The target is dihydrodipicolinate reductase from Alphaproteobacteria.

Target sequence: MHLRLTAAALLFALPAFAQDLATGEAITAAISGNTVQGSMVASGAYTEFYAEDGTIKGDGYTGTWKVEGDTMCFDYGEGANCWGVRINGDQVAWIKDGAEDGTGTLVKGNPNNF

Starting nanobody, numbered sequentially along the chain: EVQLVESGGGLVQPGGSLTLSCAASGFIFRILDMAWYRQAPGKKRELVAGVDDDGITEYMDSVKGRFTISRDNAKNSVYLQMNSLRAEDTAVYYCAALVVIGPFLPKLYWGQGTLVTVSS

Here is the predicted structure of the unmutated complex.
Amino acid sequence: MHLRLTAAALLFALPAFAQDLATGEAITAAISGNTVQGSMVASGAYTEFYAEDGTIKGDGYTGTWKVEGDTMCFDYGEGANCWGVRINGDQVAWIKDGAEDGTGTLVKGNPNNF
Amino acid sequence: EVQLVESGGGLVQPGGSLTLSCAASGFIFRILDMAWYRQAPGKKRELVAGVDDDGITEYMDSVKGRFTISRDNAKNSVYLQMNSLRAEDTAVYYCAALVVIGPFLPKLYWGQGTLVTVSS
């Protein structure tokens, strides 16, 4: 058996995926009671506080959020839309259909006092 | 519940002018594009004019030089100035807007339509 065909060479290739989508529990732990400040590809810069009671609070607007399975869902009054989430430290990425639709930085609490 | 409400349609003679107005109401995080479409009886709905959030405009060929689209971001409104009207401009005109309610939800909204009749 060639050393190149050993699990060591294939393991290097497989462990290269360091940013799997977060579980629902990881999403809740990171998001609930905290703020994300970032940018969406389609809509630009945003800052939102995600209250523990499921309320989204932004600058002059509100909505609701929830975790369904391993997705985070957002509803601003016209139905829920859901993304997968990659979390790496304080960095989040919003993933839908294999595409990164936006990013953000986690900030503890509600520093903007929304 | 974002709503688009058109006004300004009516009956006008060929060569006349009308101004269409459309105001978006409800909570709006951002409006990206605004546009006017029209649909004549038995025809498909077609883009007449559009304007993006940077103010870049586009027009269908048959209305260039006669129609002018403009927007007022402070009022969340879009306007269509229609000059030198022709019988073939007769249609129901629809306001459309690509609206972001929160940062994750761009959605296309339509108004109810306003009838423009150009009749000699």

All structures and binding outcomes here are computer predictions, not measurements.

## Variant 1: three neighbours in CDR3

Predicted affinity after p.Gly102Phe/p.Pro103Val/p.Phe104Trp is reduced relative to the template, the best design so far. In the template, binder Pro103 sits against target Tyr46, Glu48, Tyr61 and Tyr76, while binder Phe104 nestles among target Met40, Tyr46, Phe74, Tyr76, Trp83 and Trp94. Added bulk may spoil this fit, but the variant cannot be placed reliably.

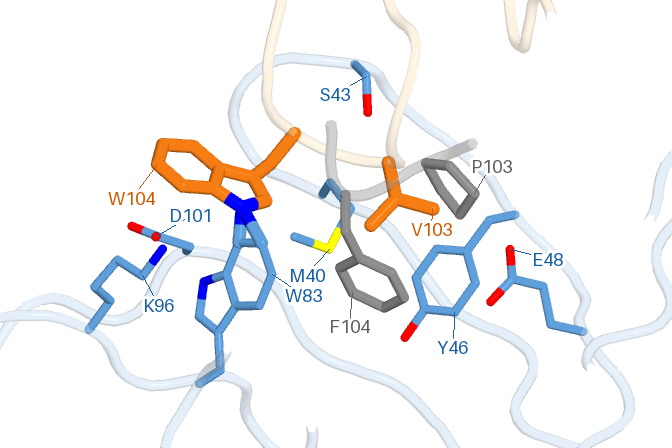
Edits p.Phe104Trp/p.Pro103Val, with old side chains gray, new ones orange, and target residues including Met40, Tyr46 and Trp83 blue. Here and below, any dashes link polar atoms that lie close in one sampled model; the text counts only contacts that most of the models share.

## Variant 2: histidines and a methionine

The p.Ile101His/p.Pro103Met/p.Lys107His variant is predicted to bind worse. Binder Ile101 originally touches target Tyr76 and Glu78, and binder Lys107 forms a salt bridge with that glutamate. A mostly neutral histidine could weaken the bridge, and losing proline could loosen the loop, though the new geometry is uncertain.

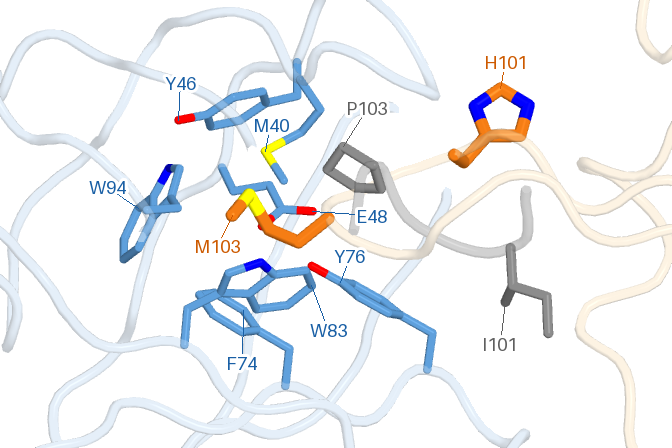
Edits p.Pro103Met/p.Ile101His with target Tyr46, Glu48 and Tyr76.

## Variant 3: conservative swaps

Following p.Leu32Phe/p.Ile101Val/p.Tyr109Phe, the modelled complex is less stable. Binder Leu32 only grazes target Ala42, whereas binder Tyr109 hydrogen-bonds to target Glu78. Removing the tyrosine hydroxyl or shortening binder Ile101 may cost contact there, but no dependable pose shows which edit matters.

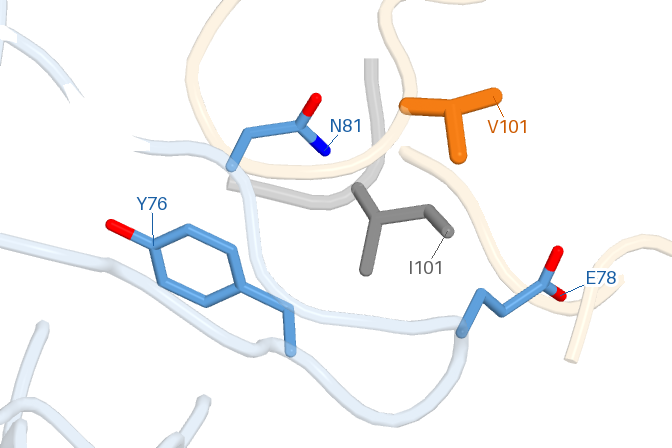
Edit p.Ile101Val overlaid on the template's pose, with target Tyr76, Glu78 and Asn81.

## Variant 4: beta-branched residues

The affinity prediction for p.Leu32Thr/p.Pro103Thr/p.Leu105Val shows a steep decline from the template. There, binder Leu105 rests on target Tyr76 and Asn81, and the backbone of binder Pro103 hydrogen-bonds to target Ser43. Branching close to the backbone might distort this loop, although the new contacts are unresolved.

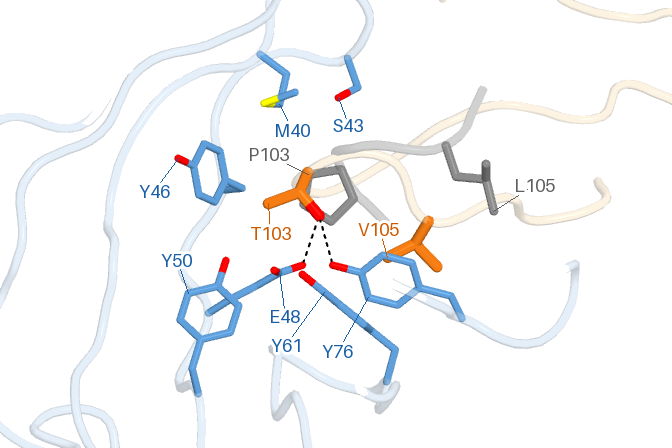
Edits p.Pro103Thr/p.Leu105Val with target Ser43, Tyr46 and Tyr76.

## Variant 5: methionines and an alanine

For predicted binding, p.Phe27Met/p.Leu32Ala/p.Phe104Met is harmful. The binder gives up Phe27, which leans on target Tyr61, and Phe104, which occupies the aromatic pocket. Flexible methionine may be a poor substitute for a flat ring, but no trustworthy pose emerges.

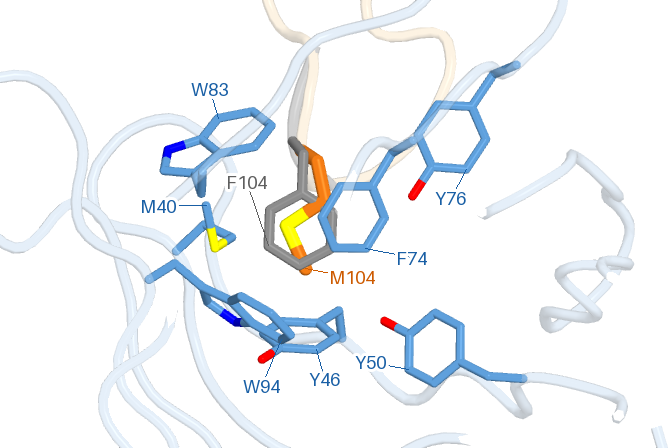
Edit p.Phe104Met with target Phe74, Trp83 and Trp94.

## Variant 6: arginine at 107

With p.Lys107Arg, the binder is expected to be on par with the template, which is kept. The salt bridge to target Glu78 fades to a glancing contact, and binder Phe29 leaves target Tyr46. Neither interaction appears essential.

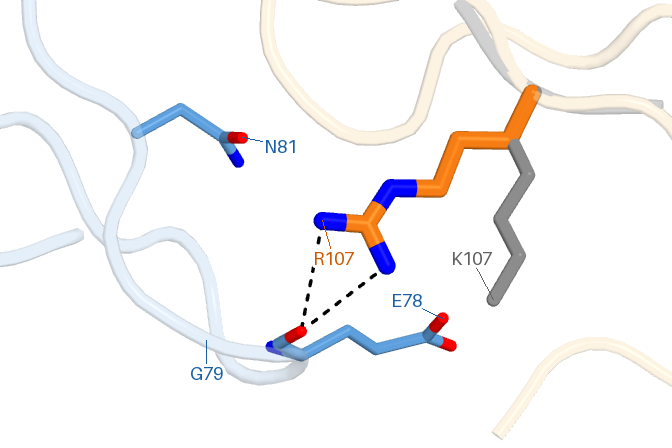
Edit p.Lys107Arg with target Glu78, Gly79 and Asn81, the old binder overlaid on the new pose.

## Variant 7: proline at 104

Predicted affinity after p.Phe104Pro is reduced. This edit isolates the binder residue in the aromatic pocket. Although its new position is uncertain, proline probably leaves the pocket underfilled and may also bend the backbone.

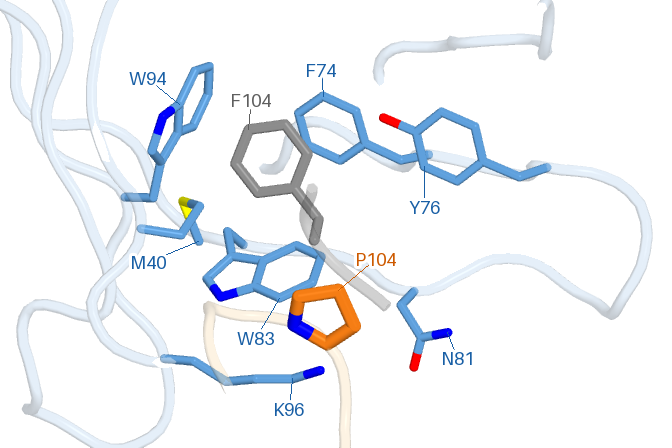
Edit p.Phe104Pro overlaid on the template's pose, with target Met40, Phe74 and Trp83.

## Variant 8: tyrosine at 103

The p.Pro103Tyr variant is predicted to bind worse, and it finds no well-defined placement. Binder Pro103 lies among three target tyrosines, yet another aromatic ring does not help. The site seems to suit proline's compact, rigid shape.

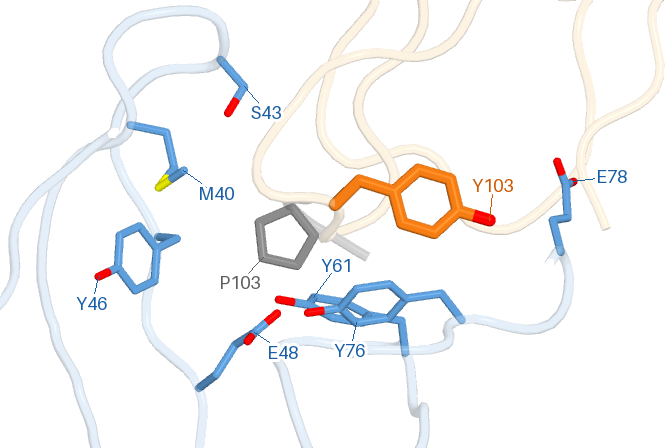
Edit p.Pro103Tyr with target Tyr46, Tyr61 and Tyr76.

## Variant 9: valine at 106

Following p.Pro106Val, the modelled complex is far more stable, and this variant becomes the template. Proline merely brushes target Ala42, whereas valine packs against it, a good match of small nonpolar groups. Elsewhere, binder Leu32 meets target Arg4, and binder Asp33 forms a salt bridge with that arginine and touches target Leu5. Binder Phe29 loses target Tyr46. Such scattered changes suggest that removing this proline also lets the binder settle differently.

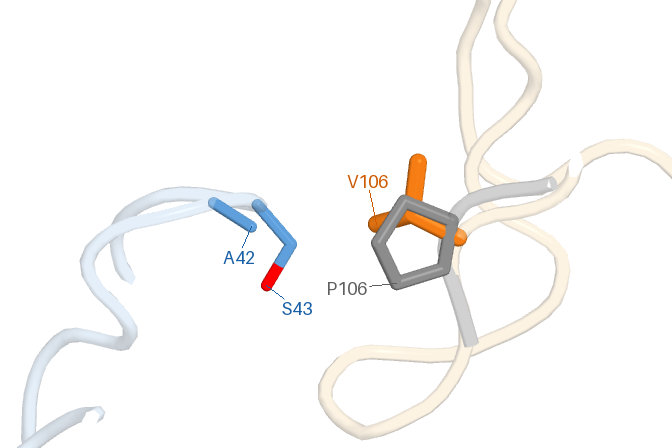
Edit p.Pro106Val with target Ala42 and Ser43, the old binder overlaid on the new pose.

## Variant 10: leucine at 29

The affinity prediction for p.Phe29Leu shows an improvement, so the edit joins the template. Leucine lies against target Tyr61 as phenylalanine did, while binder Leu32 and Asp33 shed some contacts with target Leu3 and Arg4. The contacts do not explain the gain.

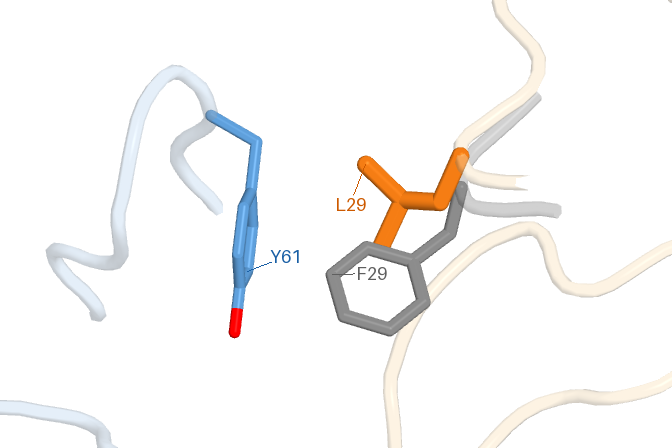
Edit p.Phe29Leu with target Tyr61.

## Variant 11: an amide and two aromatics

For predicted binding, p.Arg30Asn/p.Ile101Tyr/p.Phe104Trp is very harmful. Binder Arg30 hydrogen-bonds to the backbone of target Ser43, which the shorter asparagine may not reach. Tyrosine enlarges a residue now making little contact, and tryptophan may overfill the pocket. Without a reliable pose, these remain possibilities.

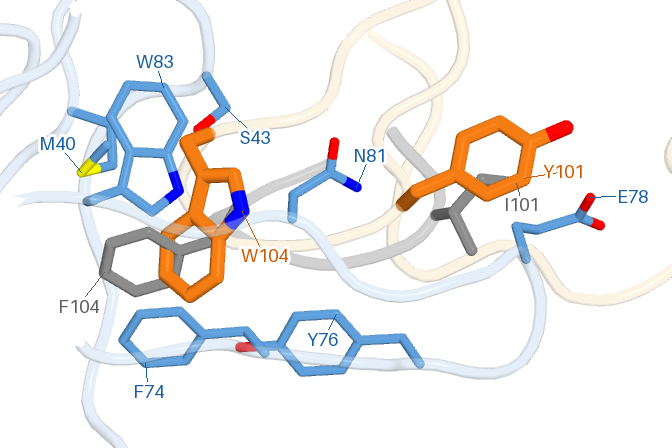
Edits p.Phe104Trp/p.Ile101Tyr with target Phe74, Tyr76 and Trp83.

## Variant 12: position 107 revisited

With p.Lys107Arg, expected binding again matches the template, and the edit is not retained. This time arginine keeps the salt bridge to target Glu78 and adds a hydrogen bond to its backbone. An extra bond need not raise predicted affinity.

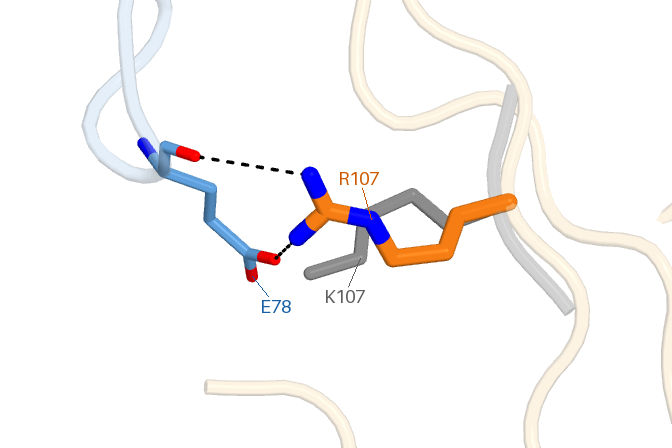
Edit p.Lys107Arg with target Glu78.

## Variant 13: arginine at 102

Predicted affinity after p.Gly102Arg is sharply reduced. Glycine scarcely touches target Ser43 and Tyr76, while arginine presses on target Tyr61 and Tyr76. Meanwhile, binder Phe27 and Leu29 lose the first tyrosine and binder Pro103 loses the second. The long side chain appears to displace its neighbours.

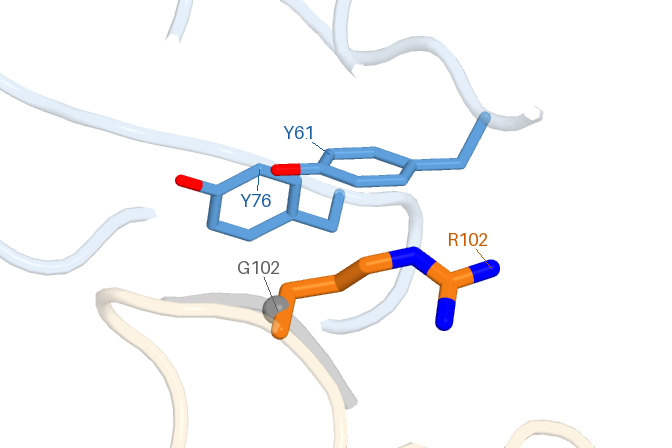
Edit p.Gly102Arg with target Tyr61 and Tyr76.

## Variant 14: tyrosine at 27

The p.Phe27Tyr variant is predicted to bind about as well, leaving the template unchanged. Phenylalanine contacts target Tyr61, but tyrosine finds no lasting partner, suggesting that this contact contributes little.

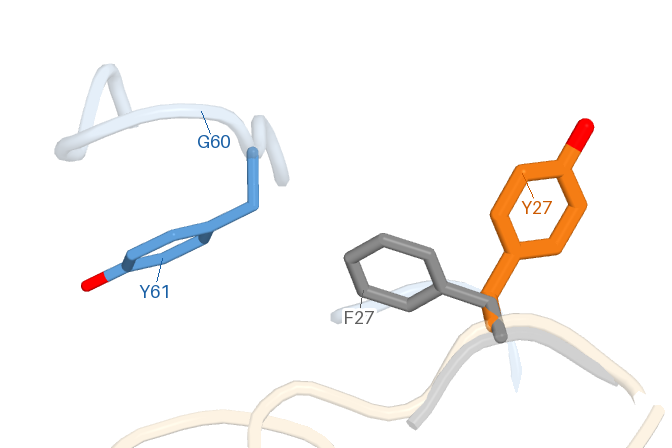
Edit p.Phe27Tyr with target Gly60 and Tyr61.

## Variant 15: leucine, aspartate and arginine

Following p.Ile101Leu/p.Leu105Asp/p.Lys107Arg, the modelled complex is more stable, and all three edits enter the template. Binder Asp105 keeps leucine's contact with target Tyr76 and adds a hydrogen bond to target Asn81, whose amide suits a carboxylate.

Around target Glu78, binder Leu101 packs more closely than isoleucine did, binder Arg107 trades the salt bridge for packing and a bond to the target backbone, and binder Val2 gains a hydrogen bond through its own backbone. The arginine edit alone was neutral twice, which hints at the other two edits or the combination, but neither is isolated.

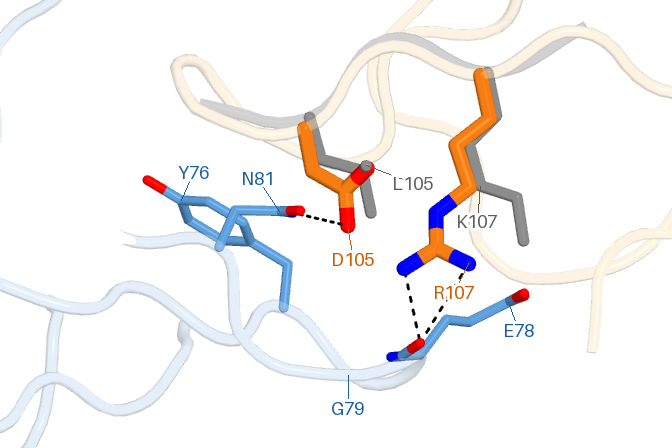
Edits p.Leu105Asp/p.Lys107Arg with target Tyr76, Glu78 and Asn81.

## Variant 16: positions 29, 103 and 109

The affinity prediction for p.Leu29Ile/p.Pro103Val/p.Tyr109Arg shows a decline. Binder Ile29 still touches target Tyr61, and binder Arg109 and Arg107 both gain salt bridges to target Glu78. However, binder Val103 lacks proline's contacts with target Tyr61 and Tyr76, and binder Phe104 loses target Tyr46. The lost packing may outweigh the added charge pairing.

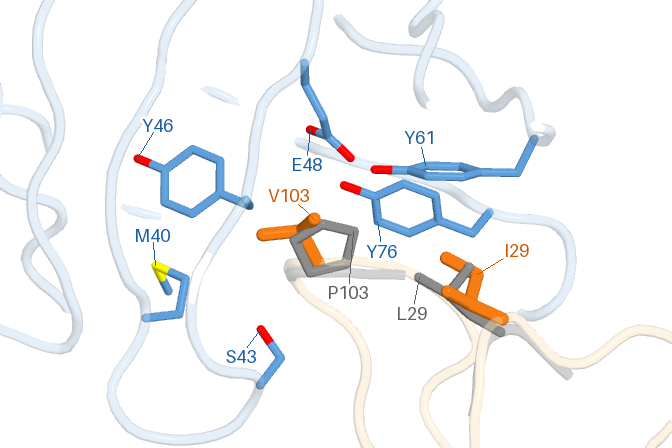
Edits p.Pro103Val/p.Leu29Ile with target Tyr46, Tyr61 and Tyr76.

## Variant 17: aspartate at 103

For predicted binding, p.Pro103Asp is very harmful. Aspartate keeps the backbone bond to target Ser43 and hydrogen-bonds to target Tyr61, but of proline's packing partners it retains only target Tyr46. It also brings a negative charge close to target Glu48. Repulsion and lost packing probably outweigh the new contacts of binder Phe104 with target Glu48 and Tyr76.

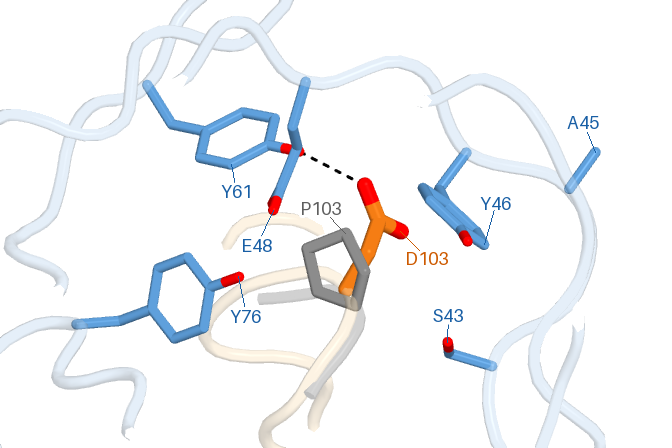
Edit p.Pro103Asp with target Tyr46, Glu48 and Tyr61.

## Variant 18: CDR1 and CDR2

With p.Leu29Phe/p.Arg30Lys/p.Glu58Lys, the design is expected to be a poorer binder than the template. Binder positions 29 and 30 keep their partners, target Tyr61 and Ser43, and position 58 has no steady contact before or after. Binder Phe104 and Asp105 gain contacts, but binder Val106 comes away from target Ala42 and Ser43. That loss may contribute, as may reversing the favourable edit at 29.

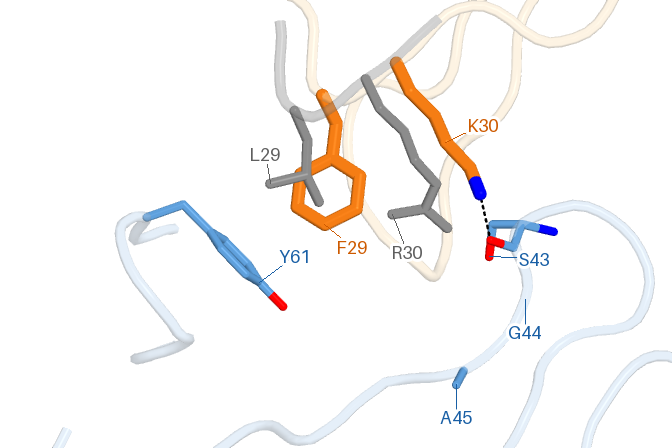
Edits p.Arg30Lys/p.Leu29Phe with target Ser43 and Tyr61.

## What the predictions favor

The best design is variant 15, which carries p.Phe29Leu/p.Ile101Leu/p.Leu105Asp/p.Pro106Val/p.Lys107Arg. It is predicted to bind far better than the start, with a confidently modelled interface.

Final sequence: EVQLVESGGGLVQPGGSLTLSCAASGFILRILDMAWYRQAPGKKRELVAGVDDDGITEYMDSVKGRFTISRDNAKNSVYLQMNSLRAEDTAVYYCAALVVLGPFDVRLYWGQGTLVTVSS

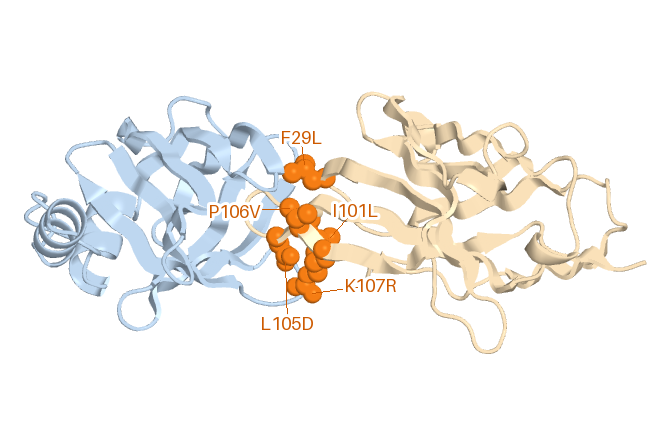
The final complex, with the target pale blue, the binder pale orange and side chains that differ from the start as orange spheres.

The predictions favor a binder built around Gly102, Pro103 and Phe104: a tiny residue that leaves its neighbours room, a compact ring among the target's tyrosines, and a phenyl ring in the aromatic pocket. They prefer valine to proline at binder position 106, against target Ala42 and Ser43, and leucine to phenylalanine at 29, against target Tyr61.

Around this core, the favored design pairs binder Arg30 with the backbone of target Ser43, binder Asp105 with target Asn81, and binder Leu101, Arg107 and Tyr109 with target Glu78. Lysine and arginine fare alike at 107 when compared directly. The predictions argue against bulk at 102, against replacing Phe104, and against replacing Pro103, especially with a negative charge beside target Glu48.